Target, a GIY-YIG nuclease family protein from Eubacteriales: MAYIYMLRCEDGSLYTGITKNMRRRMREHYYKKKSGAKYTRSRQIQSLEMVWETEEWSYAAKLEFRIKQLDRPHKEELIADPQRVREIAGLCEESISYEPHPEWELHMYLEDEQEQEV

Starting binder, a 70-residue miniprotein: QINLSPEERKRIVEALAALKRVLHRLAAENRGKNQEELFALGDFYAVLLSFFPDLYEEVEEEFEEEDPDQ

The two are predicted to dock like this:
């Protein structure tokens, strides 16, 4: 499985990326690790706005490219109505599945360090 | 299946990440223009990546270190 995610920074800007491991990638962005994107290293992360799950890395790369071409109003529309991802991003291929996970939140990936005390 | 030396692997990771950066920069510079051509290039890049499944995470990590953000 592969994931396409959108982060919101405290200055209101949006960042789009892809990964096979959401926990690793969210922690890299949040803790400003060397492998994090330059954009997110200079900004405070406010929230994980949306994640889509798909079967293949190439499908994730296709969606990432399309999302980065959207203007801001369409990016906000996509976050508000993630089931319409194919329509809003201009993807015509009906056989590709993009499953939204609006219930996945940033704090869920940051808690593991506290759980080791069990 | 492509067998790569450690040197070839590193060069290919760097090249695929650089190509992704160029493609994304062109798309940002041409927002609302030449969309059919840019989409076709994006689709081609996705196909190209599919030949290197063992490199996906390395390419993404390399791309995002130098990513020209939105």
């Amino acid at each position: 499985m592969a994931y396409i995610y959108m982060l919101r920074c405290e200055d209101g800007s949006l960042y789009t990326g892809i990964t096979k491991n959401m926990r690793r990638r969210m922690r890299e962005h949040y803790y400003k690790k060397k492998s994090g994107a330059k954009y997110t290293r200079s900004r405070q992360i406010q929230s994980l706005e949306m994640v889509w799950e798909t079967e293949e890395w190439s499908y994730a790369a296709k969606l990432e490219f399309r999302i980065k071409q959207l203007d801001r109003p369409h990016k906000e529309e996509l976050i508000a109505d993630p089931q319409r991802v194919r329509e809003i991003a201009g993807l015509c291929e009906e056989s590709i599945s993009y499953e939204p996970h609006p219930e996945w939140e940033l704090h869920m990936y940051l808690e593991d360090e506290q759980e080791q005390e069990v | 299946q492509i067998n790569l030396s450690p040197e070839e692997r590193k060069r290919i990771v760097e090249a695929l990440a650089a190509l992704k950066r160029v493609l994304h920069r062109l798309a940002a510079e041409n927002r609302g223009k030449n969309q059919e051509e840019l989409f076709a290039l994006g689709d081609f890049y996705a196909v190209l990546l599919s030949f290197f499944p063992d490199l996906y995470e390395e390419v993404e990590e390399e791309f995002e270190e130098e990513d020209p953000d939105q």

The site combined a nonpolar surface, including target Ile18, Trp57 and Phe65, with many charged residues, among them Arg24, Arg25, Lys62, Glu64, Arg66 and Lys68. The binder's first helix lay against target Phe65 and Gln69, while its second helix and the loop after it covered most of the rest. All structures and outcomes here were predicted by computation, and no binding was measured.

## Trial 1

Changing leucine 38 to valine and serine 50 to glycine, both in the second helix, strengthened the modelled interaction. Binder Val38 only grazed target Phe65, much as leucine had, and Gly50 came just within reach of target Trp57 and Ser58. The smaller side chains may have let the helix settle differently: the binder shifted, adding packing of its Ala46, Pro53 and Tyr56 against target Lys62, Trp57 and Ile18, respectively. This design became the current lead.

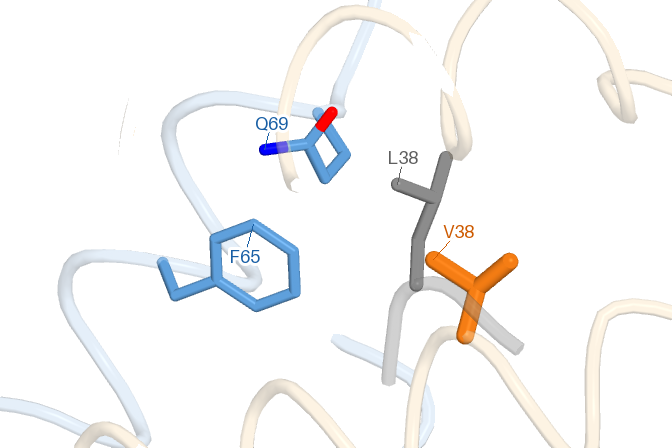
Leucine 38 to valine near target Phe65 and Gln69, with the old side chain gray, the new one orange and target residues blue. Only one of the repeated predictions is pictured each time, with dashes for its possible hydrogen bonds; some don't hold up in repeat predictions, and the text doesn't count them.

## Trial 2

The substitutions were lysine 20 to histidine, histidine 24 to valine, aspartate 43 to glutamine and glutamate 61 to tryptophan. Predicted affinity was lower. In the first helix, His20 removed a positive charge near target Lys68, but Val24 lost the histidine's packing on target Phe65 and Lys68. In the second, Gln43 gave up salt bridges to target Lys62 and Arg66, and Trp61 traded one with target Arg41 for broader packing. That packing apparently could not offset the losses.

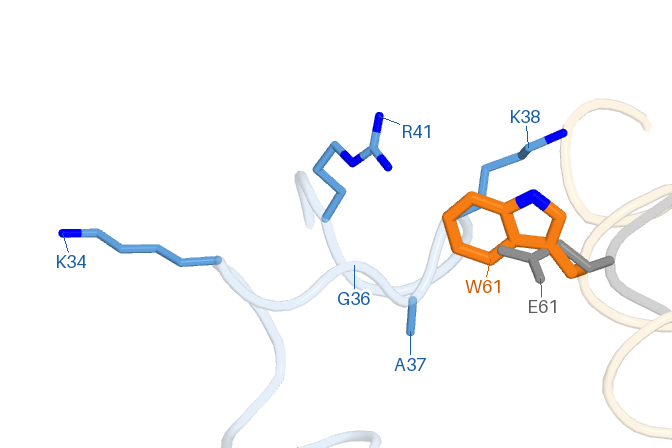
Glutamate 61 to tryptophan, with target Gly36, Ala37, Lys38 and Arg41.

## Trial 3

Histidine 24 to aspartate, proline 53 to glycine, glutamate 61 to asparagine and proline 68 to alanine together made the modelled interaction far weaker. No reliable binding arrangement emerged, so the new contacts could not be read. In the lead, these binder residues had engaged target Phe65, Trp57, Arg41 and Tyr39, respectively, and disturbing such scattered supports at once may have been too much.

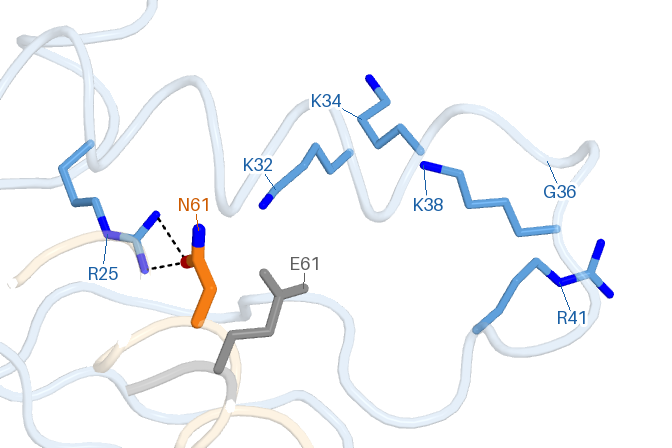
Glutamate 61 to asparagine, with target Arg25, Lys38 and Arg41.

## Trial 4

This trial changed phenylalanine 39 to tyrosine, aspartate 43 to isoleucine, glutamate 61 to tyrosine and aspartate 69 to glutamate, a set expected to reduce affinity. The binder moved, and its Tyr39 left target Phe65 and Arg66 for Leu91, Cys92 and Glu93. Binder Ile43 could not pair with target Lys62 or Arg66, and Tyr61 held target Arg41 by a hydrogen bond in place of a salt bridge. Glu69, in the loop, found no stable partner. Losing acids opposite basic residues was a plausible cost.

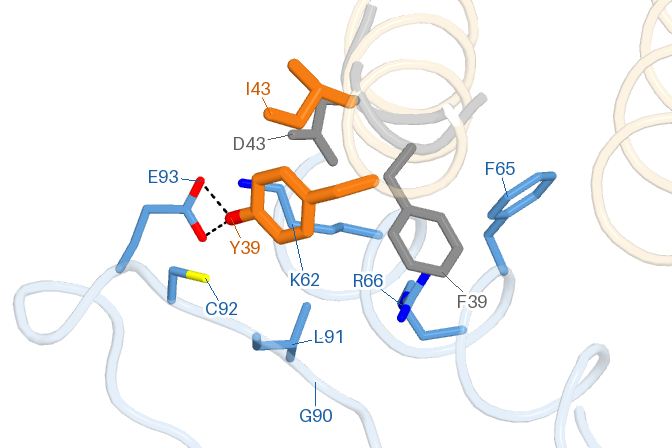
Phenylalanine 39 to tyrosine and aspartate 43 to isoleucine, with target Lys62, Phe65, Arg66 and Glu93.

## Trial 5

With alanine 27 changed to tyrosine and glutamate 61 to arginine, predicted affinity was much lower. Binder Tyr27, in the first helix, rested on target Gln69 as alanine had. In a shifted complex, binder Arg61 lost target Lys38 and Arg41 and paired with Glu28, but also sat near the positive Arg25. Charge reversal in these largely basic surroundings was a likely problem, although the bulkier tyrosine may have contributed.

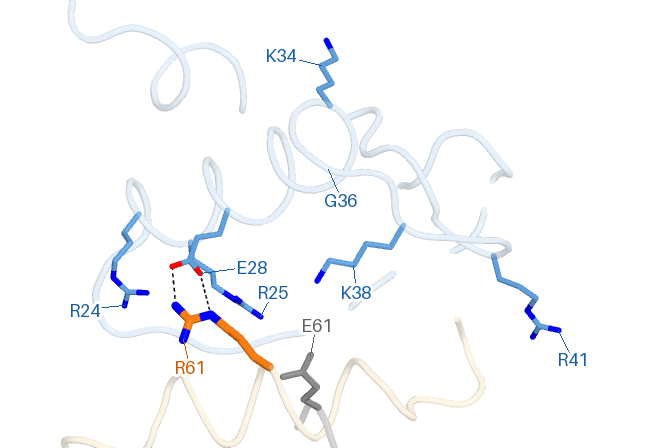
Glutamate 61 to arginine, with target Arg25, Glu28, Lys38 and Arg41.

## Trial 6

Leucine 23 to isoleucine, histidine 24 to isoleucine and glutamate 57 to tryptophan were expected to reduce affinity sharply. Both isoleucines kept the first helix against target Phe65. The clearer change lay in the second helix, where binder Glu57 had formed salt bridges with target Arg24 and Arg25. Tryptophan still lay against Arg25 but offered no countercharge, which probably accounted for much of the decline.

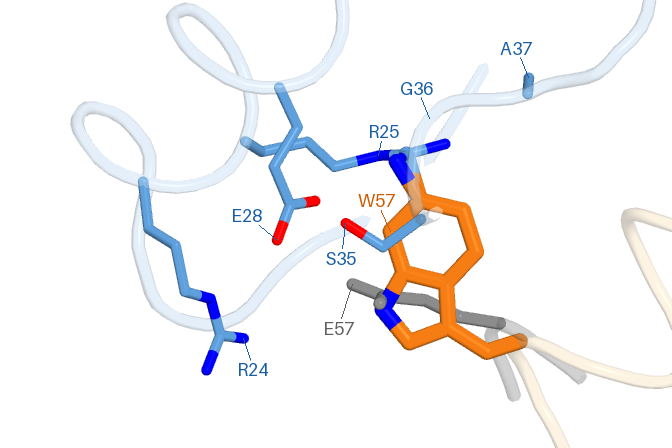
Glutamate 57 to tryptophan, with target Arg24, Arg25 and Glu28.

## Trial 7

The modelled interaction weakened when tyrosine 56 went to isoleucine and glutamate 65 to alanine. Binder Tyr56, in the second helix, had combined packing with hydrogen bonds to the target's Ile18 backbone and Glu64. Isoleucine kept the packing on target Ile18 and Trp57 but could make neither bond. Loop position 65 had little contact before or after, making the tyrosine the likelier loss.

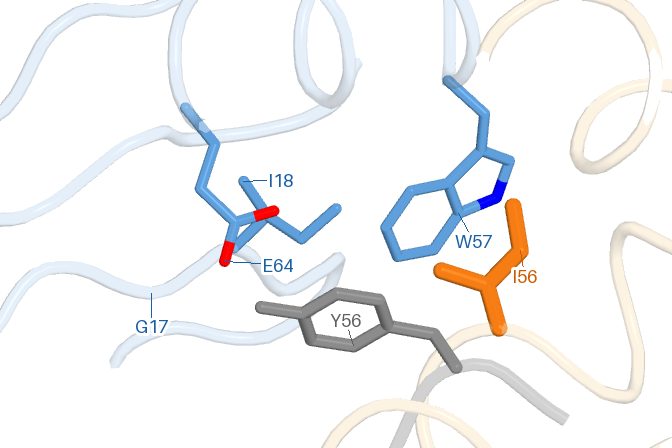
Tyrosine 56 to isoleucine, with target Ile18, Trp57 and Glu64.

## Trial 8

Leucine 49 became methionine, proline 53 became glutamate and glutamate 64 became histidine. Predicted affinity was higher. Binder Glu53 preserved proline's packing on target Trp57 and added a salt bridge to target Lys20. Removing a proline may also have steadied the second helix. Binder Met49 exchanged packing on target Ala61 for a backbone hydrogen bond with Trp57, while His64, in the loop, made no lasting contact. Their separate effects were unresolved, and all three were carried into the new current lead.

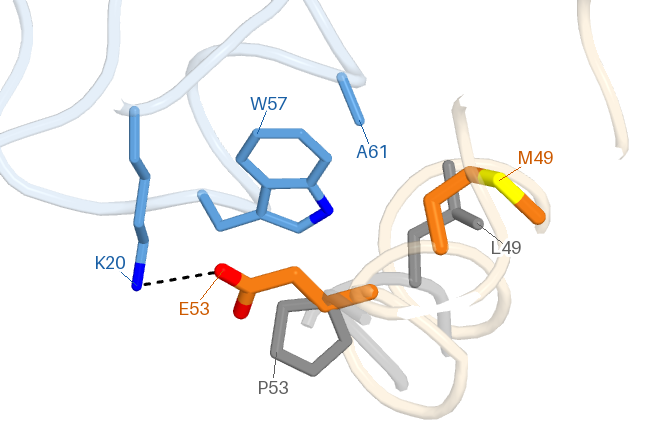
Proline 53 to glutamate and leucine 49 to methionine, with target Lys20, Trp57 and Ala61.

## Trial 9

Aspartate 43 to histidine, alanine 46 to leucine, glutamate 65 to arginine and glutamate 66 to aspartate left the modelled interaction much weaker. Binder His43 lost the salt bridge to target Lys62. A helical turn away, Leu46 met target Ala61 and Lys62, where alanine had fitted against Ser58 and Lys62. Its bulk may have displaced the helix, since binder Met49 also lost its backbone bond to target Trp57. Loop positions 65 and 66 stayed clear of the target.

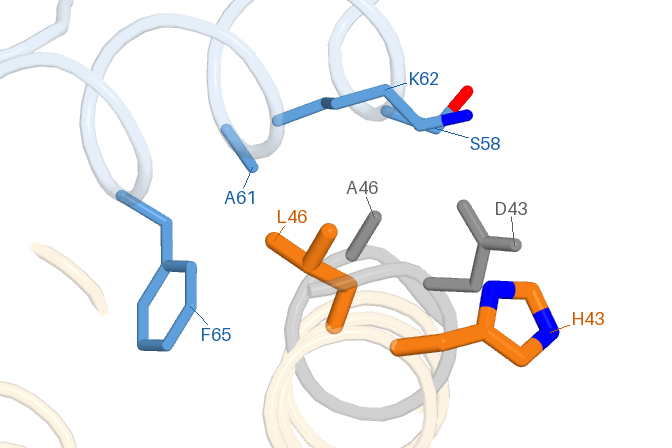
Alanine 46 to leucine and aspartate 43 to histidine, with target Ser58, Ala61 and Lys62.

## Trial 10

Next came leucine 23 to arginine, tyrosine 45 to histidine, glutamate 57 to aspartate and glutamate 66 to serine. Predicted affinity fell steeply, and the binder could not be placed with confidence. Its Leu23 and Tyr45 had both packed against target Phe65, a surface likely to suit arginine and histidine less well. Asp57 kept the charge but may have been too short for target Arg24 and Arg25. Without a dependable structure, these explanations remained tentative.

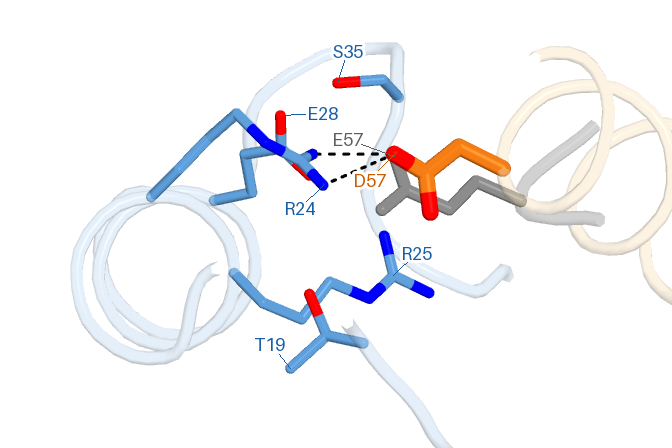
Glutamate 57 to aspartate, with target Arg24, Arg25 and Glu28.

## Trial 11

Changing alanine 28 to arginine, tyrosine 45 to leucine, glutamate 53 to proline and glutamine 70 to methionine was expected to reduce affinity. Binder Arg28, in the first helix, lost a backbone hydrogen bond with target Gln69. Leu45 gave up the tyrosine's packing on target Ala61, Glu64 and Phe65 and its hydrogen bond to Glu64, while Pro53 forfeited the salt bridge to target Lys20. At the binder's tip, Met70 reached target Ser13 and Arg43, apparently too little compensation.

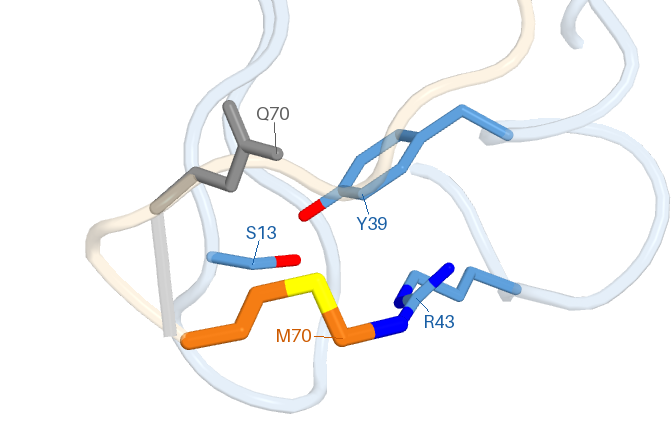
Glutamine 70 to methionine, with target Ser13, Tyr39 and Arg43 and the old binder superimposed on the new pose.

## Trial 12

Lysine 20 to aspartate, alanine 46 to phenylalanine, glutamate 53 to aspartate and glutamate 60 to proline greatly weakened the modelled interaction. Binder Asp20 lost the salt bridge to target Glu64, and the shorter Asp53 missed target Lys20 and approached the negative Glu56. Binder Pro60, a poor helix former, lost contact with target Tyr15 and Lys68. Phe46 added packing, but the binder shifted and its first helix lost contacts with target Lys68 and Gln69.

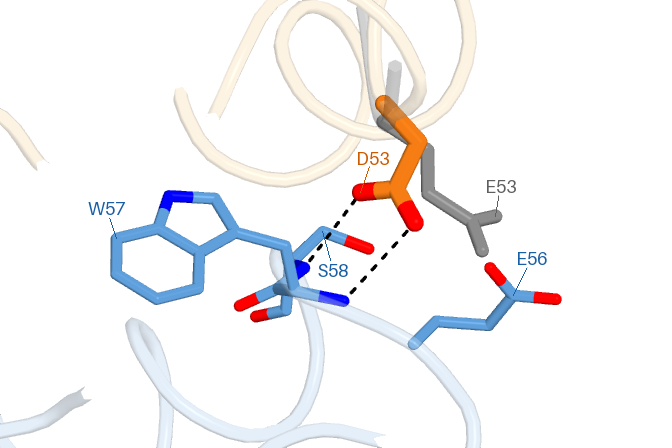
Glutamate 53 to aspartate, with target Glu56, Trp57 and Ser58 and the old binder overlaid on the new pose.

## Trial 13

Glutamate 60 and glutamate 65 each went to lysine, and predicted affinity dropped. Binder Lys60 still hydrogen bonded to target Tyr15, but now faced like charges on target Arg25 and Lys68, where glutamate had paired with Lys68. Lys65 made no stable contact. Repulsion may explain why the binder moved, breaking the salt bridges from its Lys20 to target Glu64 and from its Glu57 to target Arg24.

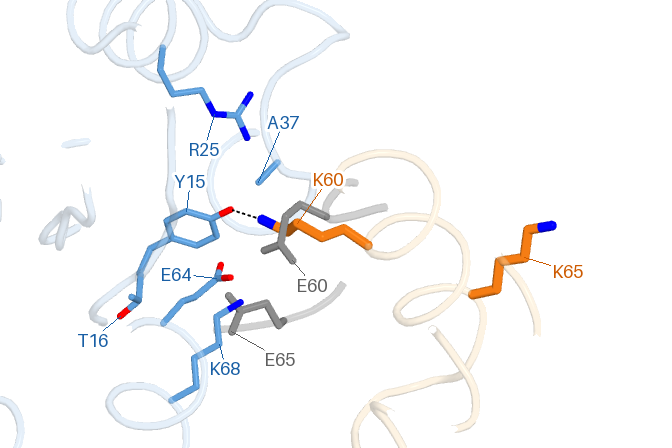
Glutamates 60 and 65 to lysine, with target Tyr15, Arg25, Glu64 and Lys68.

## Trial 14

Histidine 24 to phenylalanine and glutamate 37 to alanine left predicted affinity about the same. Binder Phe24 retained packing on target Phe65 and Lys68 without the histidine's hydrogen bonds to Gln69, suggesting that a ring mattered more here than those bonds. Position 37, in the second helix, did not engage the target in either form. The current lead was kept.

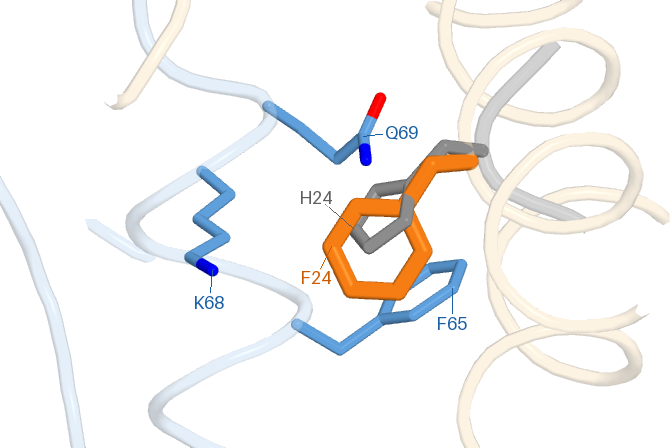
Histidine 24 to phenylalanine, with target Phe65, Lys68 and Gln69.

## Trial 15

Predicted affinity was far lower with phenylalanine 39 changed to leucine and tyrosine 56 to phenylalanine. Binder Leu39 still packed against target Arg66. Phe56 stayed on target Ile18 and Trp57 but, lacking the hydroxyl, lost the hydrogen bonds to the target's Ile18 backbone and Glu64. Neighbouring binder Glu57 also lost its hold on target Arg25. Together with trial 7, this pointed to the hydroxyl, though neither trial changed position 56 alone.

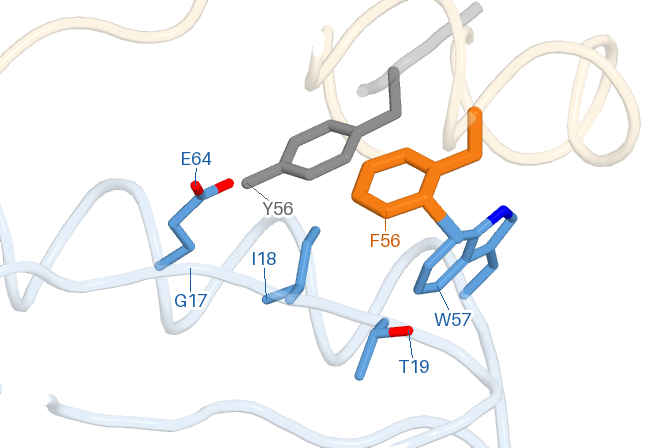
Tyrosine 56 to phenylalanine, with target Ile18, Trp57 and Glu64.

## Trial 16

Glutamate 37 to alanine, phenylalanine 39 to aspartate, histidine 64 to glutamate and glutamate 66 to serine were together expected to enhance affinity. Binder Asp39 formed a salt bridge with target Arg66, against which phenylalanine had only packed. In the loop, the restored Glu64 lay against target Lys38 and Ser66 brushed target Tyr39, while Ala37 stayed out of contact. The new charge pair was the most plausible benefit, and all four substitutions entered the current lead.

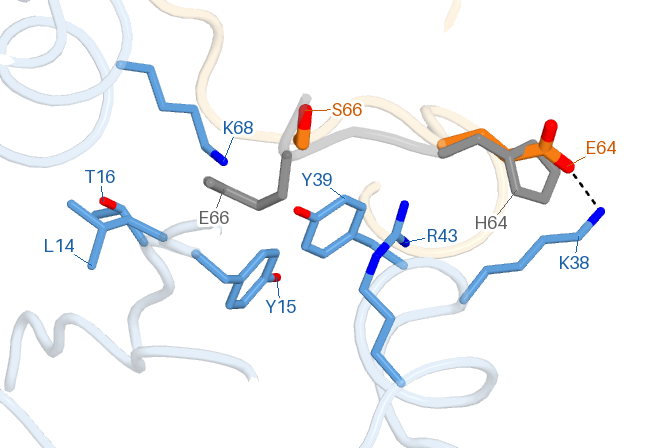
Histidine 64 to glutamate and glutamate 66 to serine, with target Tyr15, Lys38 and Tyr39.

## Trial 17

The modelled interaction was essentially unchanged by serine 5 to threonine and glutamate 64 to histidine. Binder position 5, in the opening loop, remained off the interface. His64 left target Lys38 and only skimmed Tyr15, suggesting that position 64 had contributed little in trial 16. Neither substitution was kept.

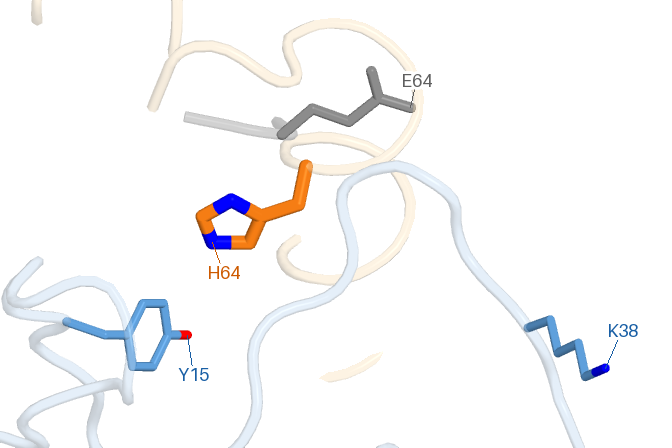
Glutamate 64 to histidine, with target Tyr15 and Lys38.

## Trial 18

Histidine 24 to phenylalanine, methionine 49 to leucine and glutamate 64 to glutamine lowered predicted affinity. As in trial 14, binder Phe24 lost the hydrogen bonds to target Gln69, and Leu23 came off target Phe65. Binder Gln64 lost contact with target Lys38, while Leu49 kept the backbone bond to target Trp57. Earlier tolerance at positions 24 and 64 cast suspicion on removing the methionine, but its contacts did not explain the result.

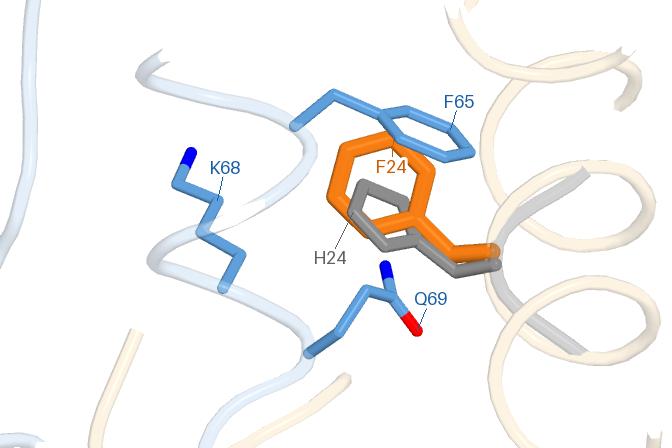
Histidine 24 to phenylalanine, shown beside target Phe65, Lys68 and Gln69.

## The best design and the target's preferences

The best design came from trial 16: QINLSPEERKRIVEALAALKRVLHRLAAENRGKNQEAVDALGDFYAVLMGFFEDLYEEVEEEFEESDPDQ

It differed from the start by Ala37, Val38, Asp39, Met49, Gly50, Glu53 and Ser66. Its interface was modelled with confidence, and its predicted affinity was far higher than the starting binder's.

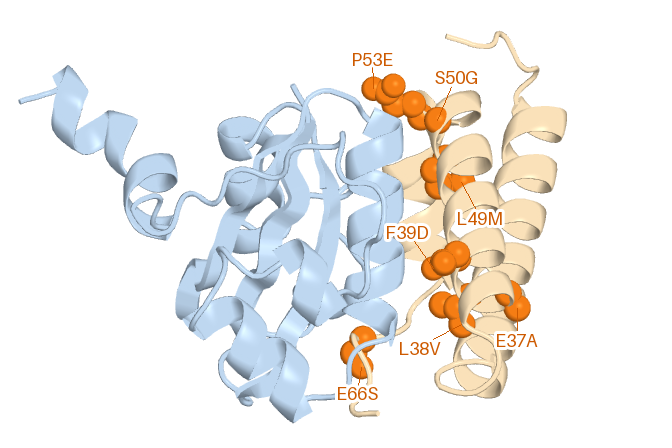
The final complex, with the target pale blue, the binder pale orange and side chains that differ from the start as orange spheres.

Because substitutions came in groups, preferences at single positions were inferences. The predictions favored acids along the binder's second helix, facing the target's basic residues: Asp39 opposite Arg66, Asp43 opposite Lys62, Glu53 opposite Lys20, Glu57 opposite Arg24 and Arg25, Glu60 opposite Lys68, and Glu61 opposite Arg41. They also favored tyrosines at binder positions 45 and 56, which combined packing with hydrogen bonds to target Glu64 and, for Tyr56, the Ile18 backbone. Between them, small side chains at 46 and 50, and possibly methionine at 49, suited the target surface around Trp57 and Ser58.

On the binder's first helix, the predictions favored Leu23, a ring at 24 and a small residue at 27 against target Phe65, with Lys20 paired to target Glu64. Binder positions 5, 37 and 64 appeared tolerant. The changes to avoid, judging by the models, were neutralizing or reversing the interface acids, shortening Glu53 or Glu57, adding bulk at 46, putting proline at 53 or 60, and removing the hydroxyl of Tyr56.